The target was a prohead protease from Clostridiaceae: MTRKEIFDIVDPIYPCYAIGEHEGECVDPYIVLKFDNQVQSMNNANCGWQFVHVFLYAPLGDITVLDEMLDKAQKPLNEKLEFTGDITPEIIENEKKAYFRRLKYKIPKEVI

The starting binder was a 120-residue nanobody: DVQLVESGGGLVQAGGSLRLSCAASGFSISDENMYWGRQAPGKGREWVSGINYKTGVTAYASSVKGRFTISRDNAKNTLYLQMNNLKPEDTALYYCARQVVDDEGFYRYWGQGTQVTVSS

Co-folded model of the target and the binder:
């Protein structure tokens, strides 16, 4: 599964940004995607993982917006990607004036 | 050569309408997610609207929802933004963009922009 295909899962639901691309405060819900390191499997040197971090940002004032984001994003992500079980609690990001959570997914990668 | 050329901007009175066009070349808009953004004086660039290349699903910023409509004509390789019931706060330089994913990550390529000025 390519990075473009992963981006295409969530981009129709909420505006998606790369790390550092969003400017200013959170006035509408948005997602940040980050692709992370490949890690070789301990049992197969030609296999590894690519991690995908999905950051959900919702404006302060109504936490249920974040809950809605989670519901709408998790379903299509879980259909295409393997959820690691790693999700943050609800956190207040003061600089963005937002609630946020991060989901961590993985995809298998051939490491050659 | 990839190019995005915006047009259709201008001066319009509040409550008026404009239709922006973005002529794309060097790639097919049927293969890429396409976006409109804007930048008002003293503000950062704001996402306005997007259209998914596979599904055709559209999305809008809350500030423009119900007033603006994104569309495309794949045969003409052209993206559109219909702007109705314009307000002075819609005054901005409007850009179209394509989403690109490469070896270094993903980012947007923006056109040069077309100015929209809404007078009260």
């Amino acid at each position: 599964m390519t990075r473009k295909e992963i981006f295409d899962i969530v981009d129709p639901i909420y505006p998606c940004y790369a790390i550092g691309e969003h400017e200013g405060e959170c006035v509408d819900p948005y997602i940040v995607l980050k692709f992370d390191n490949q890690v070789q499997s301990m049992n197969n040197a030609n296999c590894g993982w690519q991690f995908v971090h999905v950051f959900l940002y919702a404006p302060l004032g109504d936490i249920t917006v974040l809950d809605e984001m989670l519901d709408k994003a998790q379903k299509p992500l879980n259909e295409k990607l393997e959820f690691t079980g790693d999700i943050t609690p609800e956190i207040i990001e003061n600089e963005k004036k937002a609630y946020f959570r991060r989901l961590k997914y993985k995809i298998p990668k051939e490491v050659i | 050569d990839v190019q995005l050329v915006e047009s259709g901007g201008g001066l319009v009175q509040a409550g008026g309408s404009l239709r922006l066009s973005c002529a794309a070349s060097g790639f097919s808009i049927s293969d890429e997610n396409m976006y409109w953004g804007r930048q008002a004086p003293g503000k950062g660039r704001e996402w306005v609207s997007g259209i998914n290349y596979k599904t055709g699903v559209t999305a809008y910023a809350s500030s423009v929802k119900g007033r603006f409509t994104i569309s495309r004509d794949n045969a003409k390789n052209t993206l559109y933004l219909q702007m109705n019931n314009l307000k002075p706060e819609d005054t901005a330089l409007y850009y179209c963009a394509r989403q690109v994913v490469d070896d270094e990550g993903f980012y947007r390529y923006w056109g040069q922009g077309t100015q929209v000025t809404v007078s009260s």

The target site combined a helical stretch, carrying charged Arg3, Lys4, Asp8 and Asp11 alongside Phe7 and Pro12, with loop residues including Cys16, Tyr17, Ala18 and Glu21, and the strand residues Leu33 and Phe35. Numbering runs sequentially along each chain. All structures and binding effects here were computed, and none of these nanobodies was made or assayed.

## Mutant 1: Y35F/V101A

Y35F/V101A was expected to be a weaker binder than the starting design, which remained the baseline. The edits removed a hydroxyl in CDR1 and trimmed a hydrophobic side chain in CDR3. Neither design could be placed reliably on the target, so contacts offered no explanation.

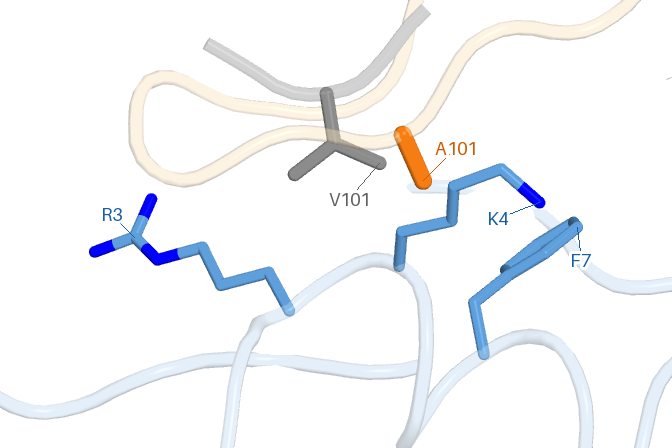
V101A, with the old side chain in gray, the new one in orange, and target Arg3, Lys4 and Phe7 in blue. In every panel, a dashed line is a polar contact in that particular model; some don't hold up in repeat predictions, and the text doesn't count them.

## Mutant 2: N33L/F106W

N33L/F106W also gave a weaker predicted binder. A polar amide in CDR1 became a hydrocarbon, and a CDR3 ring grew larger. With the binding geometry uncertain, neither edit could be singled out.

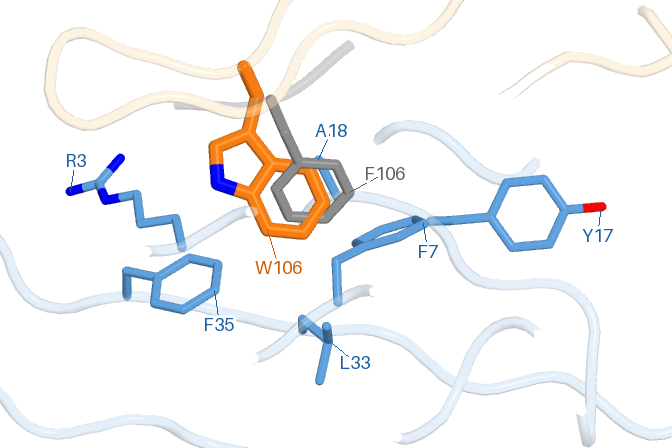
F106W among target Arg3, Phe7, Tyr17, Ala18, Leu33 and Phe35.

## Mutant 3: N33D

N33D was expected to weaken binding. Aspartate is about the size of asparagine, so its negative charge or inability to donate hydrogen bonds may have mattered, though no dependable structure supported this.

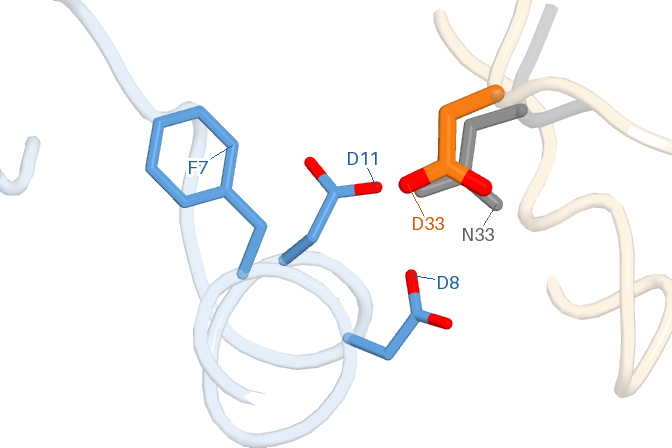
N33D beside target Phe7, Asp8 and Asp11.

## Mutant 4: N33Y/Y53D

The prediction for N33Y/Y53D was a weaker binder. The pair added an aromatic ring to CDR1 and traded one in CDR2 for an acid. The nanobody's placement remained too doubtful to interpret.

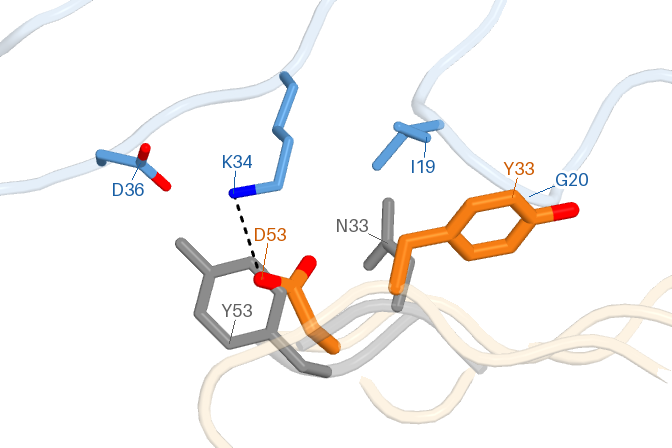
N33Y/Y53D near target Ile19, Gly20, Lys34 and Asp36, with the old binder laid onto the new pose.

## Mutant 5: Y53K

With Y53K, the nanobody was expected to bind more weakly. A flexible, positive side chain replaced the CDR2 ring, but there were no trustworthy contacts to compare.

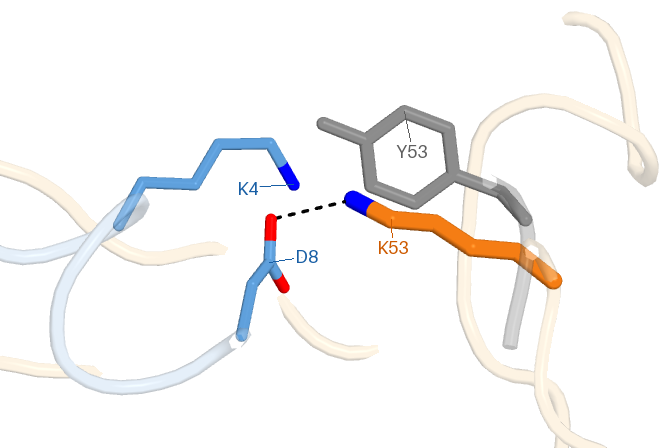
Y53K beside target Lys4 and Asp8.

## Mutant 6: E32T

E32T was expected to be a stronger binder and became the baseline. The complex now had a well-defined arrangement, although Thr32 in CDR1 made no consistent contact with the target. The benefit may have been indirect, through the loop's shape or the removal of a negative charge.

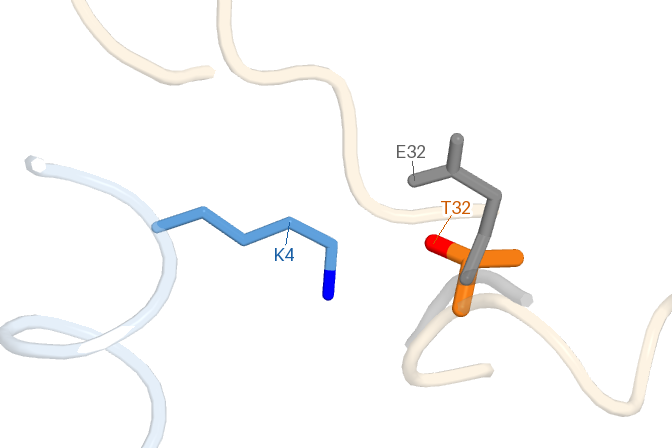
E32T shown with target Lys4.

## Mutant 7: V57M

Added to that baseline, V57M produced a weaker predicted binder. Val57 in CDR2 had only grazed target Pro12, and with methionine the binding geometry became uncertain. So faint a contact did little to explain the result.

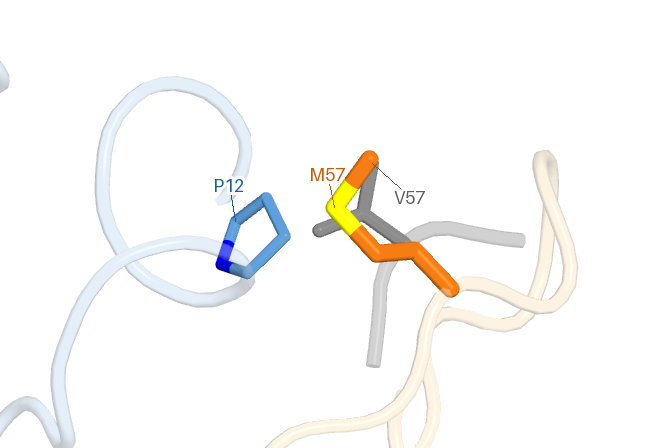
V57M beside target Pro12.

## Mutant 8: R108L

R108L was expected to be a far weaker binder. Arg108 in CDR3 had formed salt bridges with target Asp11 and Glu21 and a hydrogen bond to the backbone of target Cys16. Leucine's side chain can make none of these, probably why the mutant had no clear placement.

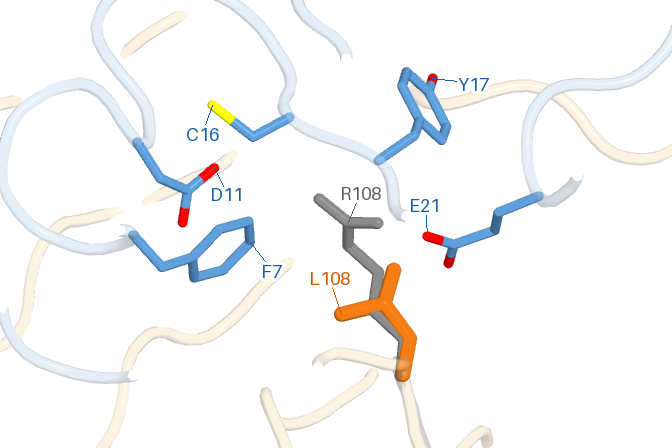
R108L laid onto the earlier design's pose, with target Phe7, Asp11, Cys16, Tyr17 and Glu21.

## Mutant 9: F106L

Predicted binding fell sharply with F106L. Phe106 in CDR3 had nestled among target Phe7, Tyr17, Ala18, Leu33 and Phe35, whereas the mutant could not be positioned reliably. Leucine is also hydrophobic, so this pocket seemed to need the size and flat face of a ring.

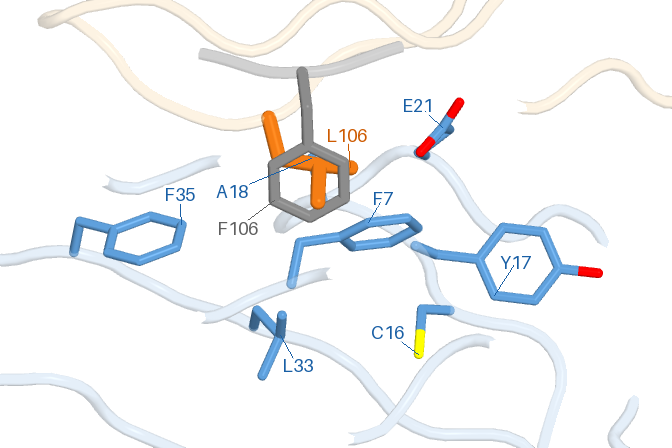
F106L with target residues including Phe7, Tyr17, Ala18, Leu33 and Phe35.

## Mutant 10: A59T/V101T

A59T/V101T was expected to bind about as well as the baseline and was not kept. Thr59 in CDR2 rested against target Pro12, as alanine had. Thr101 kept valine's contact with target Lys4 but lost Arg3. Elsewhere, binder Asn52 and Gln99 lost hydrogen bonds, while binder Arg45 gained one and Tyr53 and Val57 gained packing, perhaps an even trade.

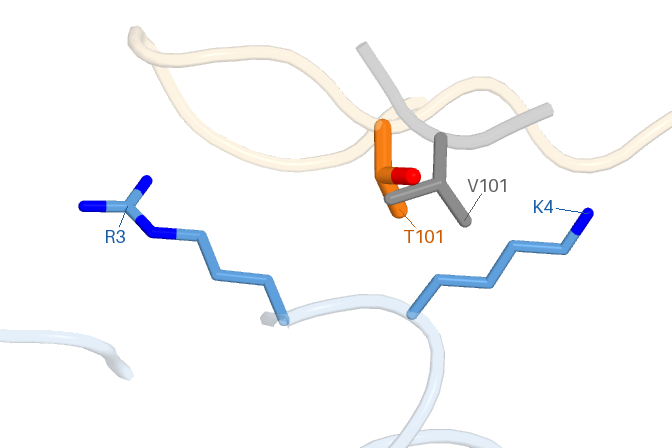
V101T beside target Arg3 and Lys4.

## Mutant 11: Y53K

On the E32T baseline, Y53K was expected to be a much weaker binder. Binder Tyr53 had hydrogen-bonded to target Lys4, and the mutant had no convincing arrangement. Losing the ring and setting one lysine near another could explain the result on both backgrounds.

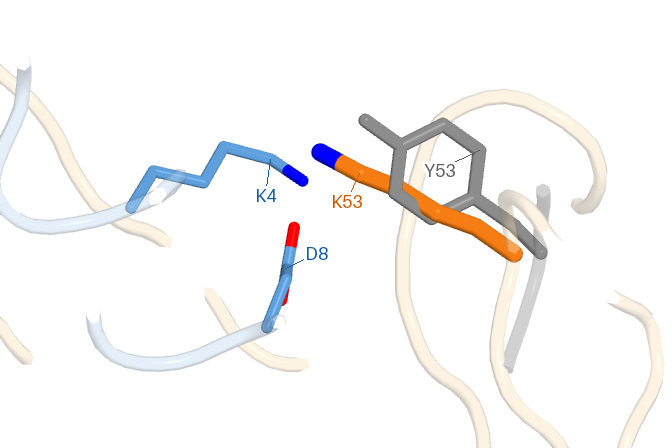
Y53K laid onto the earlier design's pose, with target Lys4 and Asp8.

## Mutant 12: D103E

D103E left expected binding essentially unchanged and was not carried forward. Either acid at this CDR3 position only brushed target Arg3. Binder Tyr53 gained packing against target Lys4, while binder Arg108 lost its salt bridge to target Asp11.

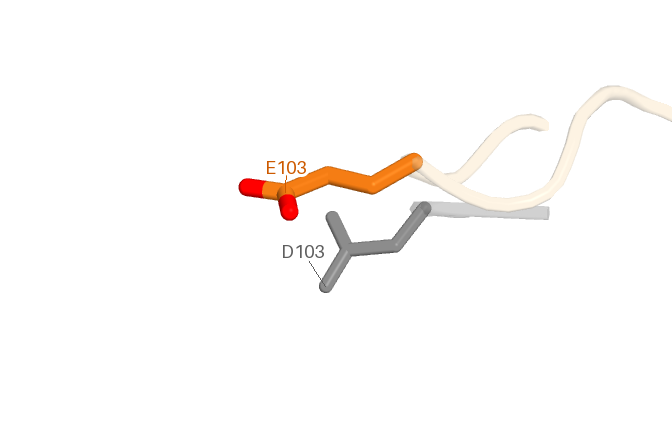
D103E, with no target residue close enough to be drawn.

## Mutant 13: R108K

R108K gave a stronger predicted binder and joined E32T in the baseline. Lysine gave up the bridge to target Asp11 but kept the Glu21 bridge and the Cys16 hydrogen bond, adding packing and a backbone hydrogen bond with Glu21. A shorter positive side chain may have fitted this target loop better.

Other contacts changed too. Binder Arg45 gained a backbone hydrogen bond to target Glu23 and binder Tyr53 settled against target Lys4 and Asp8, while binder Asn33, Tyr35 and Asn52 lost contacts with the helix.

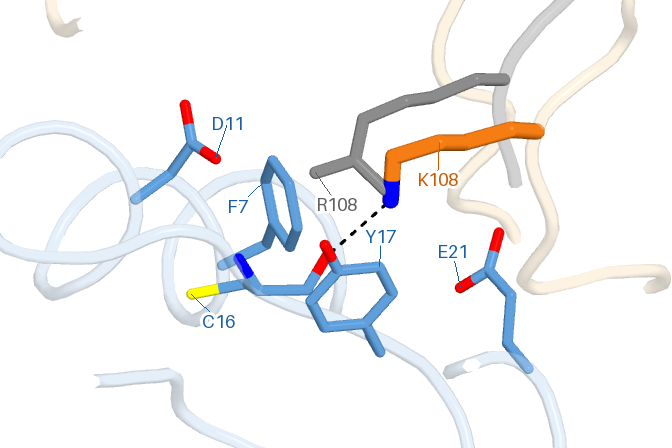
R108K among target Phe7, Asp11, Cys16, Tyr17 and Glu21.

## Mutant 14: N52F/V101F

N52F/V101F was expected to be a far stronger binder, and both edits entered the baseline. In CDR2, Asn52 had scarcely reached target Asp11 and Pro12, but Phe52 lay against both. Phe101 covered target Arg3, Lys4 and Phe7, as valine had, with a larger side chain.

Binder Asn33, Tyr35 and Tyr53 also regained helix contacts, although Tyr53 and Lys108 lost some packing. The rings plausibly filled space along the helix, but their separate contributions were not resolved.

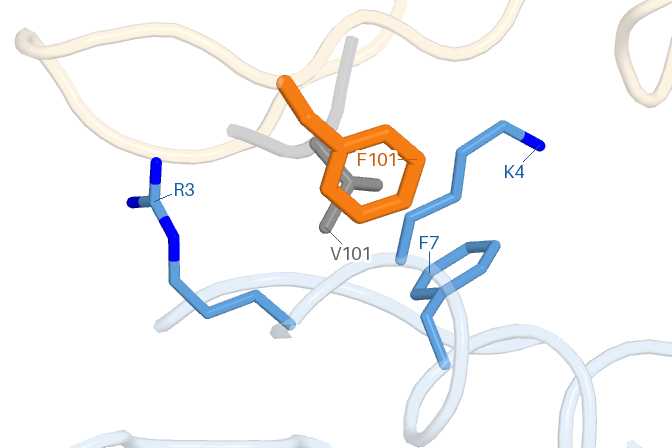
V101F beside target Arg3, Lys4 and Phe7.

## Mutant 15: F106L

On this baseline, F106L again made a far weaker predicted binder. Removing the ring from its pocket of target Phe7, Tyr17, Ala18, Leu33 and Phe35 left the complex poorly defined. The newly added phenylalanines apparently could not compensate.

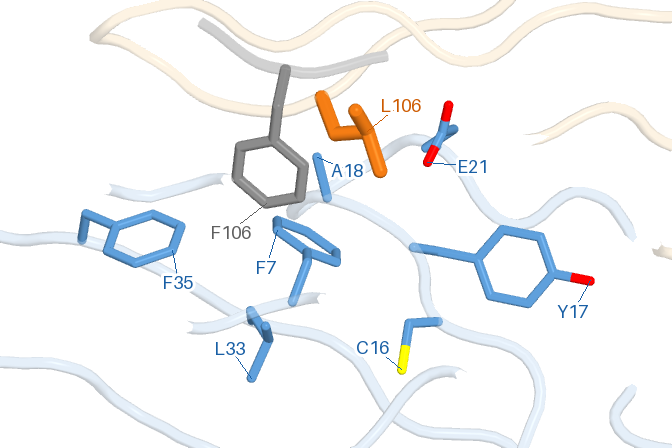
F106L among target Phe7, Cys16, Tyr17, Ala18, Glu21, Leu33 and Phe35.

## Mutant 16: F101E

Much weaker binding was expected from F101E. Glutamate formed a salt bridge with target Arg3 but lost the ring's packing against Lys4 and Phe7. Binder Phe106 also exchanged target Tyr17 and Leu33 for Arg3, and binder Tyr53 lost its hydrogen bond to target Lys4. Covering this patch seemed to matter more than pairing with its charge.

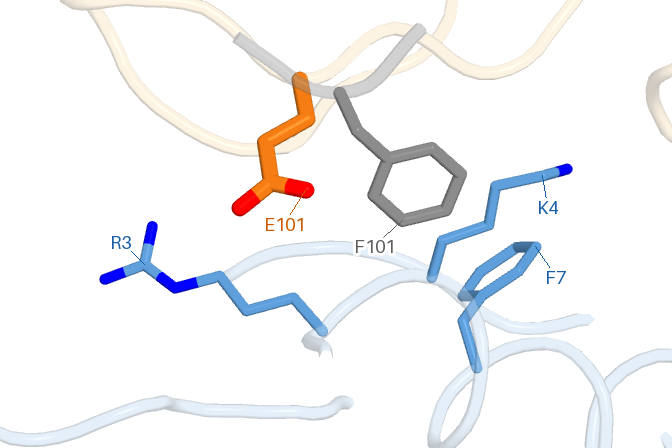
F101E beside target Arg3, Lys4 and Phe7.

## Mutant 17: N33H

N33H was expected to be a far weaker binder. Histidine kept asparagine's hydrogen bonds to target Asp8 and Asp11 and added packing against both and Phe7. However, the nanobody shifted: its Tyr35 and Phe52 lost packing with target Asp11, and its Asp102 lost a backbone hydrogen bond to target Arg3. The larger side chain may have gained contacts at its neighbors' expense.

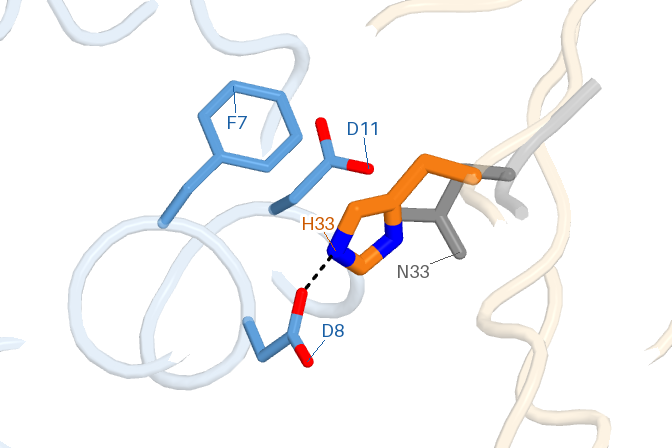
N33H beside target Phe7, Asp8 and Asp11.

## What this target wants

The best design, E32T/N52F/V101F/R108K, was expected to be a far stronger binder than the start: DVQLVESGGGLVQAGGSLRLSCAASGFSISDTNMYWGRQAPGKGREWVSGIFYKTGVTAYASSVKGRFTISRDNAKNTLYLQMNNLKPEDTALYYCARQVFDDEGFYKYWGQGTQVTVSS

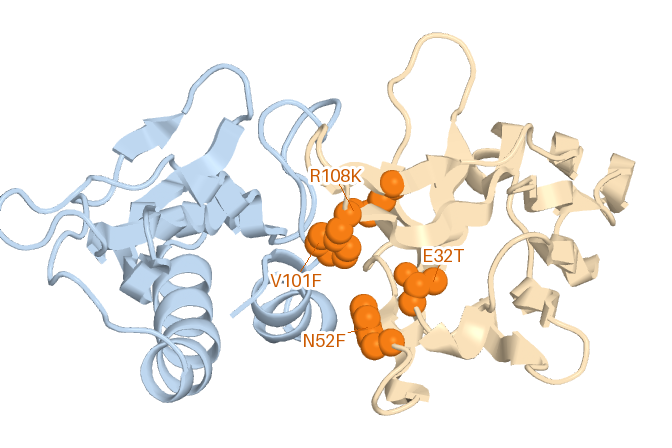
The final complex, with the target in pale blue, the binder in pale orange and side chains that differ from the start as orange spheres.

The predictions favored phenylalanine at binder position 106, filling the hydrophobic pocket around target Phe7, Tyr17 and Phe35. They also favored binder Phe52 and Phe101, as a pair, lying along the target helix. Position 108 called for a positive charge facing target Glu21, with lysine ahead of arginine.

The helix's polar groups were best served by a small, neutral Asn33 on the binder, bonding to target Asp8 and Asp11, and by binder Tyr53, bonding to target Lys4 and Asp8. Threonine was preferred to glutamate at binder position 32, despite making no lasting contact.

The clearest things to avoid were leucine at 106 or 108, glutamate at 101, lysine at 53 and histidine at 33, with aspartate at 33 and methionine at 57 also disfavored. In these predictions, a new salt bridge or extra packing did not pay when it disturbed the surrounding fit.